# Fitting a nanobody to the helical surface of a gamma carbonic anhydrase family protein

A surface that mixes oily and charged side chains poses an awkward chemical problem: a binder must shield the oily groups from water without stranding the polar ones. The site here, a helical stretch of a bacterial gamma carbonic anhydrase family protein, sets isoleucine and phenylalanine among glutamine, glutamate and arginine. All structures and outcomes below are computational predictions, untested by experiment.

Target sequence: MAIYEFEEKRPVIAATAFIHPQATVIGEVSIGERCYIGAGAIIRGDYGSISIGDGTNVQENAVLHTEPTTALEIQENVLIGHAAIVHGPGVARKGATIGMGAVVNASFDLGEHSMLAAGSLLPPRREIPACKLAMGNPARVSKEIPEQQQTINRISVEFYQELAGRCQQSLKRLDK

Starting nanobody: EVQLVESGGGLVQAGGSLRLSCVASGIIIEFQIIAWYRQPPGNERDWVATILGRFTDYADSVKGRFTVSRDNAKNTLYLQMNSLEPEDTATYYCWDYERDIWGQGTLVTVSS

The two are predicted to dock like this:
Amino acid sequence: MAIYEFEEKRPVIAATAFIHPQATVIGEVSIGERCYIGAGAIIRGDYGSISIGDGTNVQENAVLHTEPTTALEIQENVLIGHAAIVHGPGVARKGATIGMGAVVNASFDLGEHSMLAAGSLLPPRREIPACKLAMGNPARVSKEIPEQQQTINRISVEFYQELAGRCQQSLKRLDK
Amino acid sequence: EVQLVESGGGLVQAGGSLRLSCVASGIIIEFQIIAWYRQPPGNERDWVATILGRFTDYADSVKGRFTVSRDNAKNTLYLQMNSLEPEDTATYYCWDYERDIWGQGTLVTVSS
Repeated sequence: MAIYEFEEKRPVIAATAFIHPQATVIGEVSIGERCYIGAGAIIRGDYGSISIGDGTNVQENAVLHTEPTTALEIQENVLIGHAAIVHGPGVARKGATIGMGAVVNASFDLGEHSMLAAGSLLPPRREIPACKLAMGNPARVSKEIPEQQQTINRISVEFYQELAGRCQQSLKRLDK
Repeated sequence: EVQLVESGGGLVQAGGSLRLSCVASGIIIEFQIIAWYRQPPGNERDWVATILGRFTDYADSVKGRFTVSRDNAKNTLYLQMNSLEPEDTATYYCWDYERDIWGQGTLVTVSS
């Protein structure tokens, strides 16, 4: 378990959150209930703060960091895909999806139930309106998210919330 | 080598019921995002329902009438369609999200 205090700032982690033993959490970080923090994820709130709302997943090898003296706010039920990089300050609002391998630059606002497609790069000081899809490098807002994609995003979040509970019960390290 | 094969379509009167099957090979459907789509004659494919594990969701037009279920031992997904309406007439497809693979479809015709 790689959970670190930095200069008197300690992570605050809800009891039902699952933190993989190979994840790294540093400093001023709050993690809500039923969160899934995957192997290799790095959440570093050393000179800035990071908050992660209930039901959010931060998947394997994702990196969350924020500029000094700023805040990164990840609201509830957000999906942050494998190897995504999220650099605050900024807010990912309720139900937003950050696709695997995406890069989110500072001063962003991802609207409720918005989506940044896998592999996309959102430049600094950009917004994605609620329920809109952005894609590309540089990412551009293209269209309303199709209904089926919204359902896929929602049930994927629920799947990770269930997985968090299953990992707390059944994930056992076999080597030392 | 991944295949999805739909079956169970046919002609049914309005108000009737029908159960479609989607048999998968080359993947284990329990851990896949699988969806049902339908294509009405002369129109584009419309989303119907999605399943991942025990989690399901439905298009508004079919909520309360259609139910998705899965038999893991048979690697088969089902679509139970109740209270069928003429507007439900379409070719029904199952679709694997991750691989973007479609079945060949099964035709459902609902007569008034």

Numbering runs sequentially along each chain, with no antibody scheme. The binder ends at residue 112, so every higher number belongs to the target. Each step is built on and compared with the current lead, initially the starting nanobody, and its replacements carry forward only if it takes over that role.

## Step 1: Leu52→Met/Phe55→Pro

In the binder's CDR2 loop, Leu52 rests against target Ile155 and Phe159, while Phe55 covers both of these plus Glu158 and Glu162. The double replacement is predicted to reduce affinity greatly. No reliable binding arrangement emerges. Proline removes a broad aromatic face and constrains the backbone, which may be damaging, though methionine could share the blame.

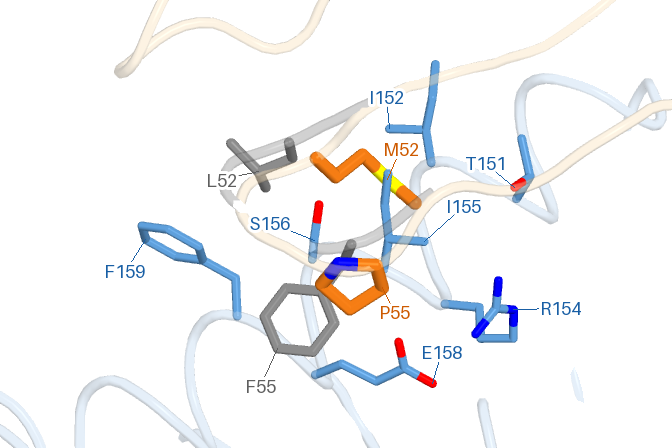
Leu52→Met/Phe55→Pro overlaid on the earlier pose near target Ile155 and Phe159, with old side chains gray, new ones orange and target residues blue. Dashes in these pictures mark polar contacts in a single prediction; the text follows the consensus of the predictions, so the two can differ.

## Step 2: Thr56→Gly/Ala59→Pro

In CDR2, Thr56 makes a backbone hydrogen bond to target Arg154, and Ala59 grazes Glu147. With these replacements, the target is expected to find the binder a tighter partner, and this becomes the current lead.

Gly56 makes no lasting contact, and Pro59 still only grazes Glu147. Binder Thr50 loses its packing against Ile155, and Asp57 its hydrogen bond to Thr151. The contacts do not explain the gain; glycine's freedom and proline's rigidity may favor a suitable loop shape.

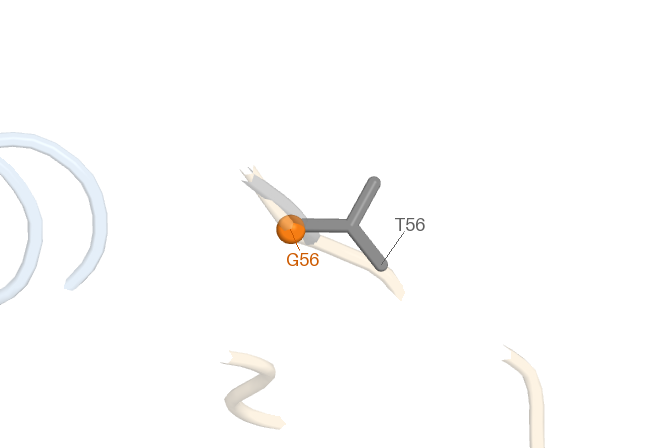
Thr56→Gly, with no target residue near enough to draw.

## Step 3: Ile51→Leu/Asp57→Glu

Ile51 in CDR2 brushes target Ile155, while Asp57 lies against Thr151 and Arg154, forming a salt bridge with the arginine. Predicted binding goes down sharply, and the complex cannot be placed with confidence. Glutamate keeps the charge but reaches one carbon farther, perhaps too far for this pairing, although its effect is not isolated.

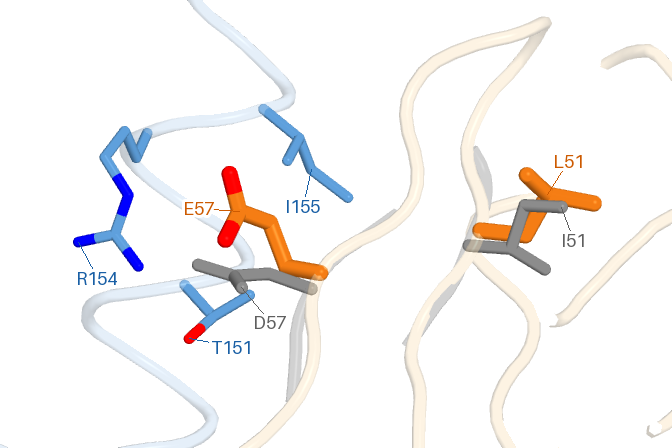
Ile51→Leu/Asp57→Glu beside target Thr151, Arg154 and Ile155.

## Step 4: Arg54→Gln/Tyr97→Arg

Arg54 in CDR2 forms a salt bridge with target Glu162. Tyr97 in CDR3 hydrogen-bonds to Gln149 and leans on Ile152. The modelled interface binds far worse. Neutral Gln54 scarcely reaches Glu162, and Arg97 keeps the Ile152 contact without the hydrogen bond. Losing polar partnerships at both ends of the site plausibly accounts for the drop.

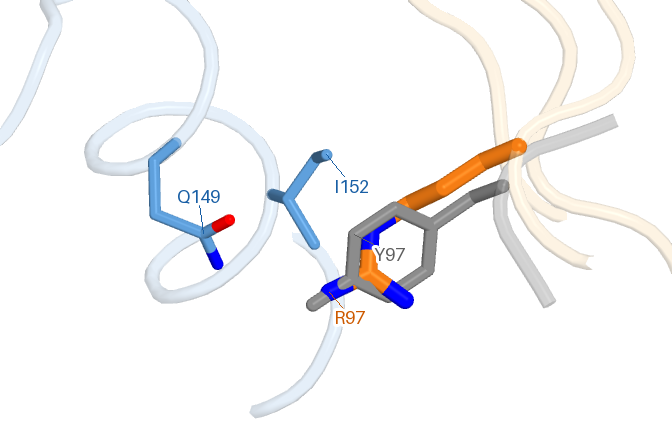
Tyr97→Arg beside target Gln149 and Ile152.

## Step 5: Ile51→Leu/Tyr97→Lys

Ile51 lies at the fringe of target Ile155, and Tyr97 engages Gln149 and Ile152. The pair is predicted to impair binding severely, leaving no dependable pose. Like arginine, lysine puts a flexible, charged chain where a ring covered an oily residue, which suggests that a positive charge is a poor substitute here.

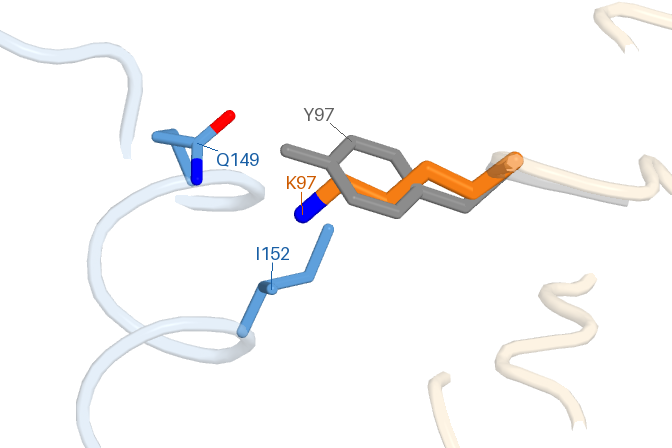
Ile51→Leu/Tyr97→Lys overlaid on the earlier pose, showing position 97 near target Gln149 and Ile152.

## Step 6: Ile51→Tyr/Phe55→Leu

Ile51 hardly meets target Ile155, whereas Phe55 spreads across Ile155, Glu158, Phe159 and Glu162. This variant is computed to lower affinity substantially, and its position on the target is unresolved. Tyrosine may crowd the base of the loop while leucine covers less of the helix.

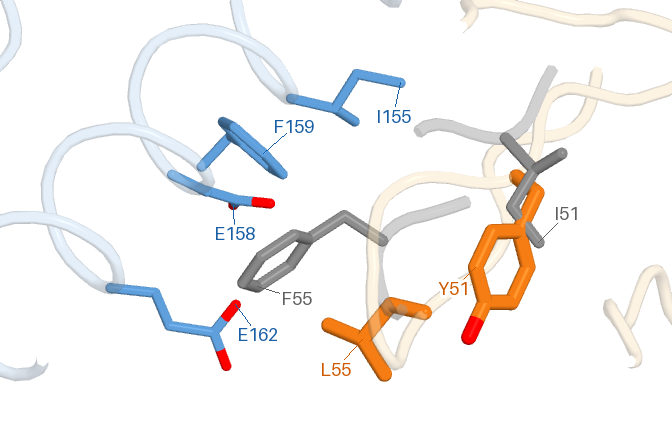
Ile51→Tyr/Phe55→Leu overlaid on the earlier pose near target Ile155, Glu158, Phe159 and Glu162.

## Step 7: Ile51→Trp/Phe55→His

The same positions change, one glancing off target Ile155 and the other covering the patch around Phe159. The target is predicted to find this binder a much looser partner, and no trustworthy complex results. Tryptophan is bulkier still, and histidine's smaller, polar ring is probably a poorer match for oily Ile155 and Phe159.

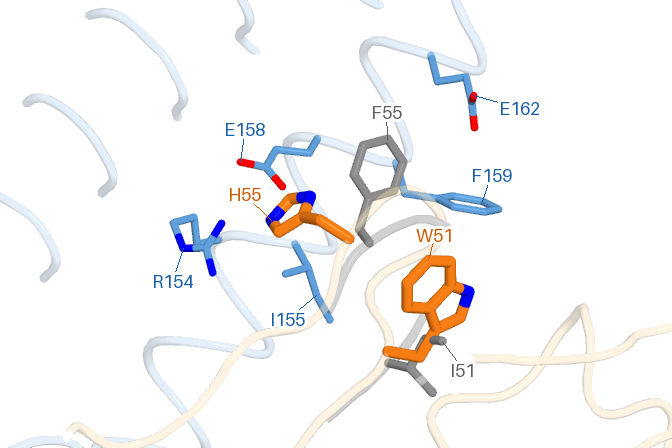
Ile51→Trp/Phe55→His overlaid on the earlier pose near target Arg154, Ile155, Glu158, Phe159 and Glu162.

## Step 8: Arg54→Tyr/Tyr58→Phe

Arg54 pairs with target Glu162, and Tyr58 in CDR2 just reaches Glu147. Expected binding falls steeply, with no settled pose. Position 58 loses only a peripheral hydroxyl, so the missing positive charge at 54 is the likelier cause, consistent with step 4.

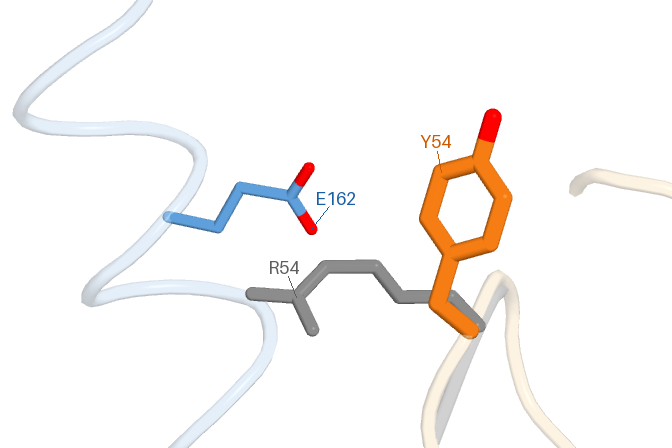
Arg54→Tyr beside target Glu162.

## Step 9: Ile33→Val/Phe55→Leu

Ile33 in CDR1 presses on target Ile152, and Phe55 spans Ile155 to Glu162. The interface is predicted to bind worse.

Val33 now only skims Ile152, and Leu55 keeps Ile155, Glu158 and Phe159 but loses Glu162. Binder Thr50 and Asp57 gain hydrogen bonds to Thr151, and Thr50 meets Ile155, while Trp47 leaves Gln148. These gains apparently cannot offset the smaller hydrophobic side chains. The loss is milder than in step 6, pointing to Tyr51 as part of the trouble there.

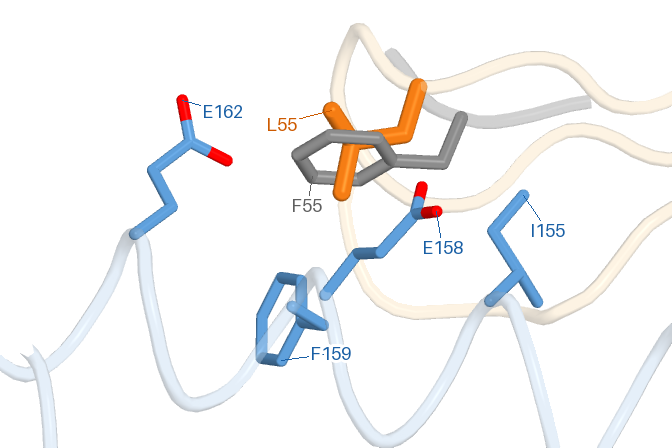
Phe55→Leu beside target Ile155, Glu158, Phe159 and Glu162.

## Step 10: Ile51→Trp/Leu52→Met

Ile51 brushes target Ile155, and Leu52 sits against Ile155 and Phe159. In the prediction, these replacements badly impair binding and yield no credible pose. Each has already appeared in a steep loss, so either tryptophan's bulk or methionine's longer, more flexible chain could be responsible.

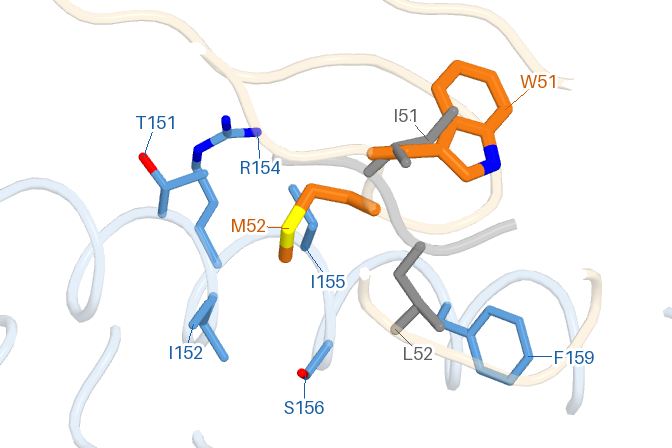
Ile51→Trp/Leu52→Met overlaid on the earlier pose near target Ile152, Ile155, Ser156 and Phe159.

## Step 11: Ile51→Leu/Tyr58→Gly

Both old residues are peripheral, Ile51 near target Ile155 and Tyr58 near Glu147. The change is predicted to enhance affinity, and the variant becomes the current lead.

Leu51 touches Ile155 just as lightly, and Gly58 has no steady partner. The contacts offer no explanation, though the loop may settle more easily. Leucine is evidently acceptable here, shifting suspicion in steps 3 and 5 toward Glu57 and Lys97.

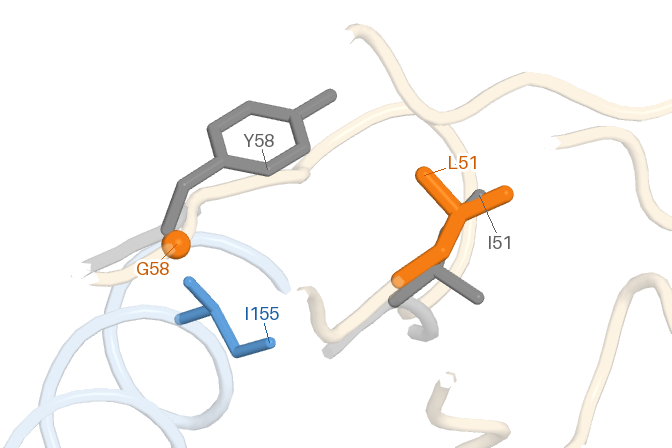
Ile51→Leu/Tyr58→Gly with target Ile155.

## Step 12: Phe55→Ser/Pro59→His

Phe55 covers target Ile155, Glu158, Phe159 and Glu162, while Pro59 grazes Glu147. The target is expected to find this variant a far looser partner.

Ser55 keeps Ile155 and Glu158 and hydrogen-bonds to the latter, but loses Phe159 and Glu162. His59 settles against Glu147, binder Thr50 against Ile155, and Asp57 against Arg154. These additions seem poor compensation for uncovering Phe159, and losing the proline may also matter.

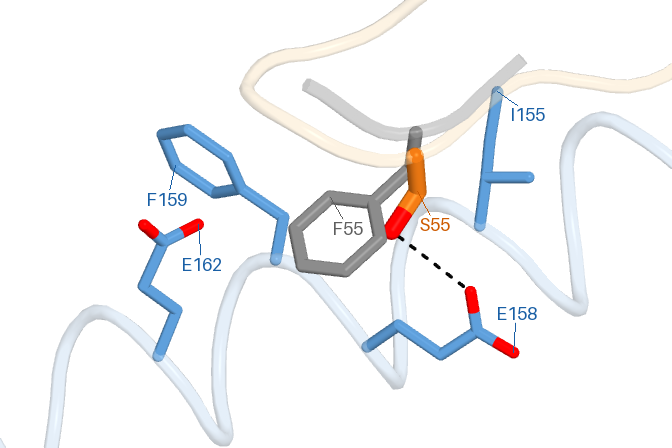
Phe55→Ser beside target Ile155, Glu158, Phe159 and Glu162.

## Step 13: Leu52→Ala/Phe55→Tyr

Leu52 and Phe55 jointly cover target Ile155 and Phe159. Computed binding drops heavily, and the pose becomes uncertain. Alanine probably leaves a gap over this oily patch, while tyrosine adds a hydroxyl that may be costly to bury.

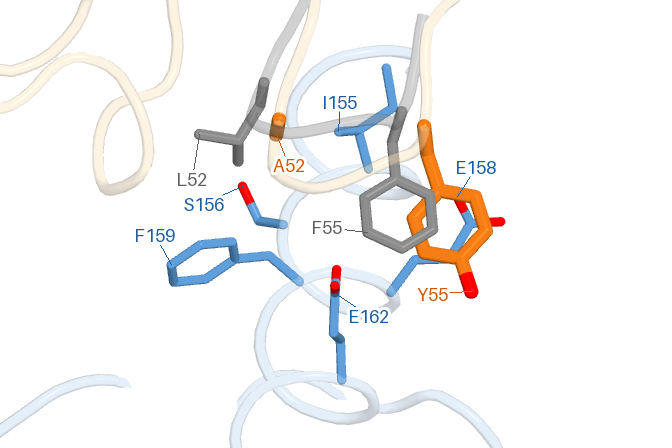
Leu52→Ala/Phe55→Tyr near target Ile155, Ser156, Glu158, Phe159 and Glu162.

## Step 14: Leu52→Met/Asp57→Ile

Leu52 contacts target Ile155 and Phe159, and Asp57 holds the salt bridge to Arg154. The modelled interface binds much worse, with no convincing arrangement of the two proteins. Isoleucine cannot pair with arginine's charge, but Met52 has accompanied a large loss every time, so the cause remains ambiguous.

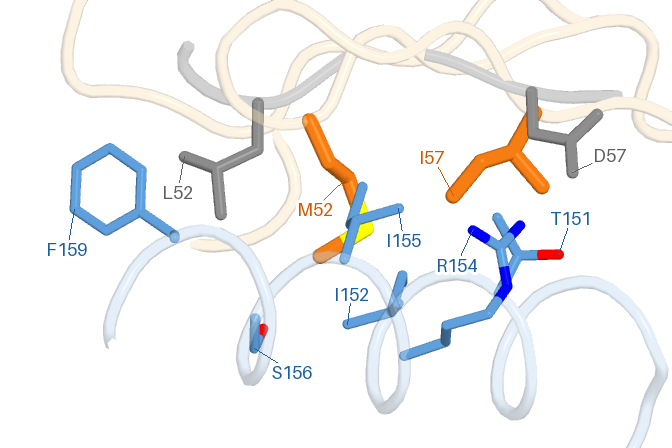
Leu52→Met/Asp57→Ile overlaid on the earlier pose near target Thr151, Arg154, Ile155 and Phe159.

## Step 15: Ile33→Val/Gly58→Tyr

Ile33 rests on target Ile152, and Gly58 has no regular contact. This pair is predicted to impair binding. Val33 still meets Ile152, and the restored Tyr58 finds no steady partner, so the contacts reveal little. The result fits a preference for isoleucine's extra carbon at 33, for glycine at 58, or both.

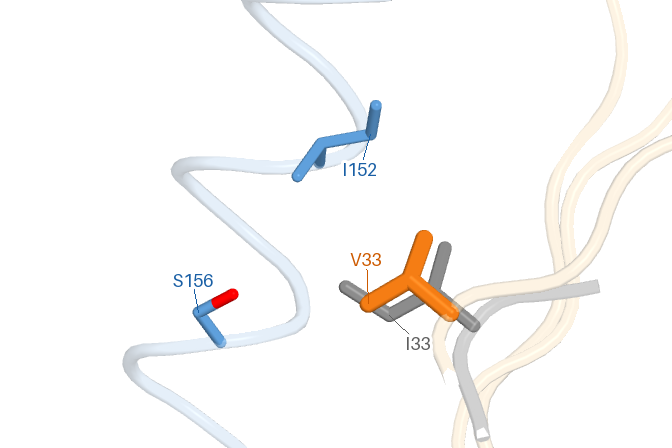
Ile33→Val beside target Ile152 and Ser156.

## Step 16: Ile34→Met/Thr50→Val

Ile34 in CDR1 has no lasting target contact. Thr50 in CDR2 lightly touches Gln148, Thr151, Ile152 and Ile155. The change is computed to enhance affinity, giving a new current lead.

Val50 fits snugly against those same residues, while Met34 stays out of contact. Valine resembles threonine with a methyl in place of the hydroxyl, which should suit the neighboring isoleucines. That is the likelier source of the gain, though Met34 may help from within the fold.

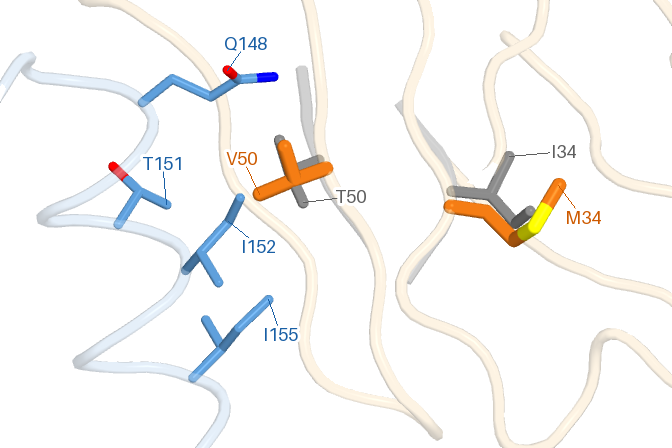
Ile34→Met/Thr50→Val with target Gln148, Thr151, Ile152 and Ile155.

## Step 17: Leu52→Phe/Asp57→Tyr

Leu52 lies against target Ile155, Ser156 and Phe159, and Asp57 pairs with Arg154. The target is predicted to find this binder a looser partner.

The pose shifts. Phe52 keeps leucine's contacts, while Tyr57 gives up the salt bridge, meets Ile155 and hydrogen-bonds to Glu162. Binder Phe55 reaches Arg166, but Trp47 trades Glu147 and Gln148 for Ile155, Tyr37 loses its hydrogen bond to Gln148, and Asp46 approaches the like-charged Glu147. The larger rings seem to displace the nanobody at the expense of its framework contacts.

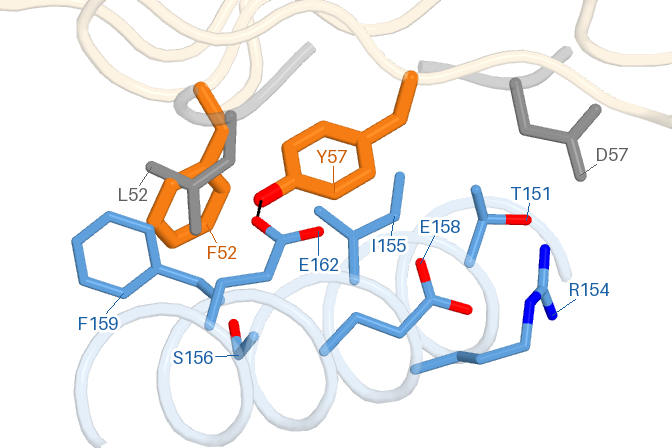
Leu52→Phe/Asp57→Tyr near target Arg154, Ile155, Ser156, Phe159 and Glu162.

## What the target wants from a binder

The best design comes from step 16 and carries Ile34→Met/Thr50→Val/Ile51→Leu/Thr56→Gly/Tyr58→Gly/Ala59→Pro. It is predicted to bind far better than the start, with a confidently modelled interface.

Final nanobody: EVQLVESGGGLVQAGGSLRLSCVASGIIIEFQIMAWYRQPPGNERDWVAVLLGRFGDGPDSVKGRFTVSRDNAKNTLYLQMNSLEPEDTATYYCWDYERDIWGQGTLVTVSS

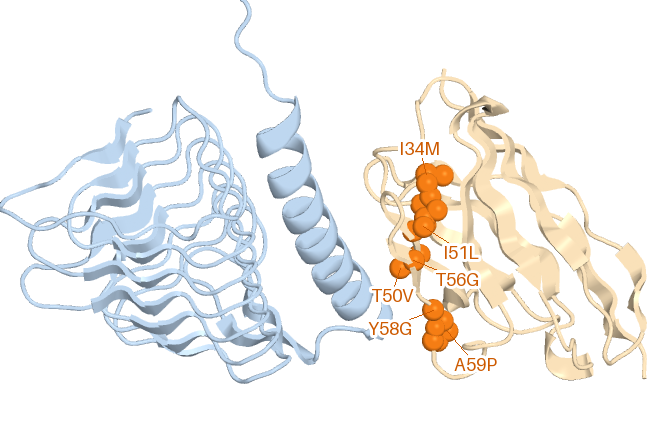
The whole final complex, with the target pale blue, the binder pale orange and side chains differing from the start as orange spheres.

The predictions favor close hydrophobic cover for target Ile152, Ile155 and Phe159, supplied by binder Ile33, Val50, Leu52 and Phe55. Around this core they favor a positive Arg54 for Glu162, a short, negative Asp57 for Arg154, and Tyr97 with its ring on Ile152 and a hydrogen bond to Gln149. Framework Tyr37 and Trp47 hold the region around Gln148. Nearby, binder Asp60 remains close to the like-charged Glu147, a possible repulsion left untested.

Away from direct contact, the predictions favor a CDR2 with Leu51, Gly56, Gly58 and Pro59, perhaps for its shape. They disfavor large rings at 51, departures from leucine at 52 or phenylalanine at 55, positive charge at 97, and disturbing either salt bridge. Because every replacement was tried in a pair, each single-position preference remains an inference.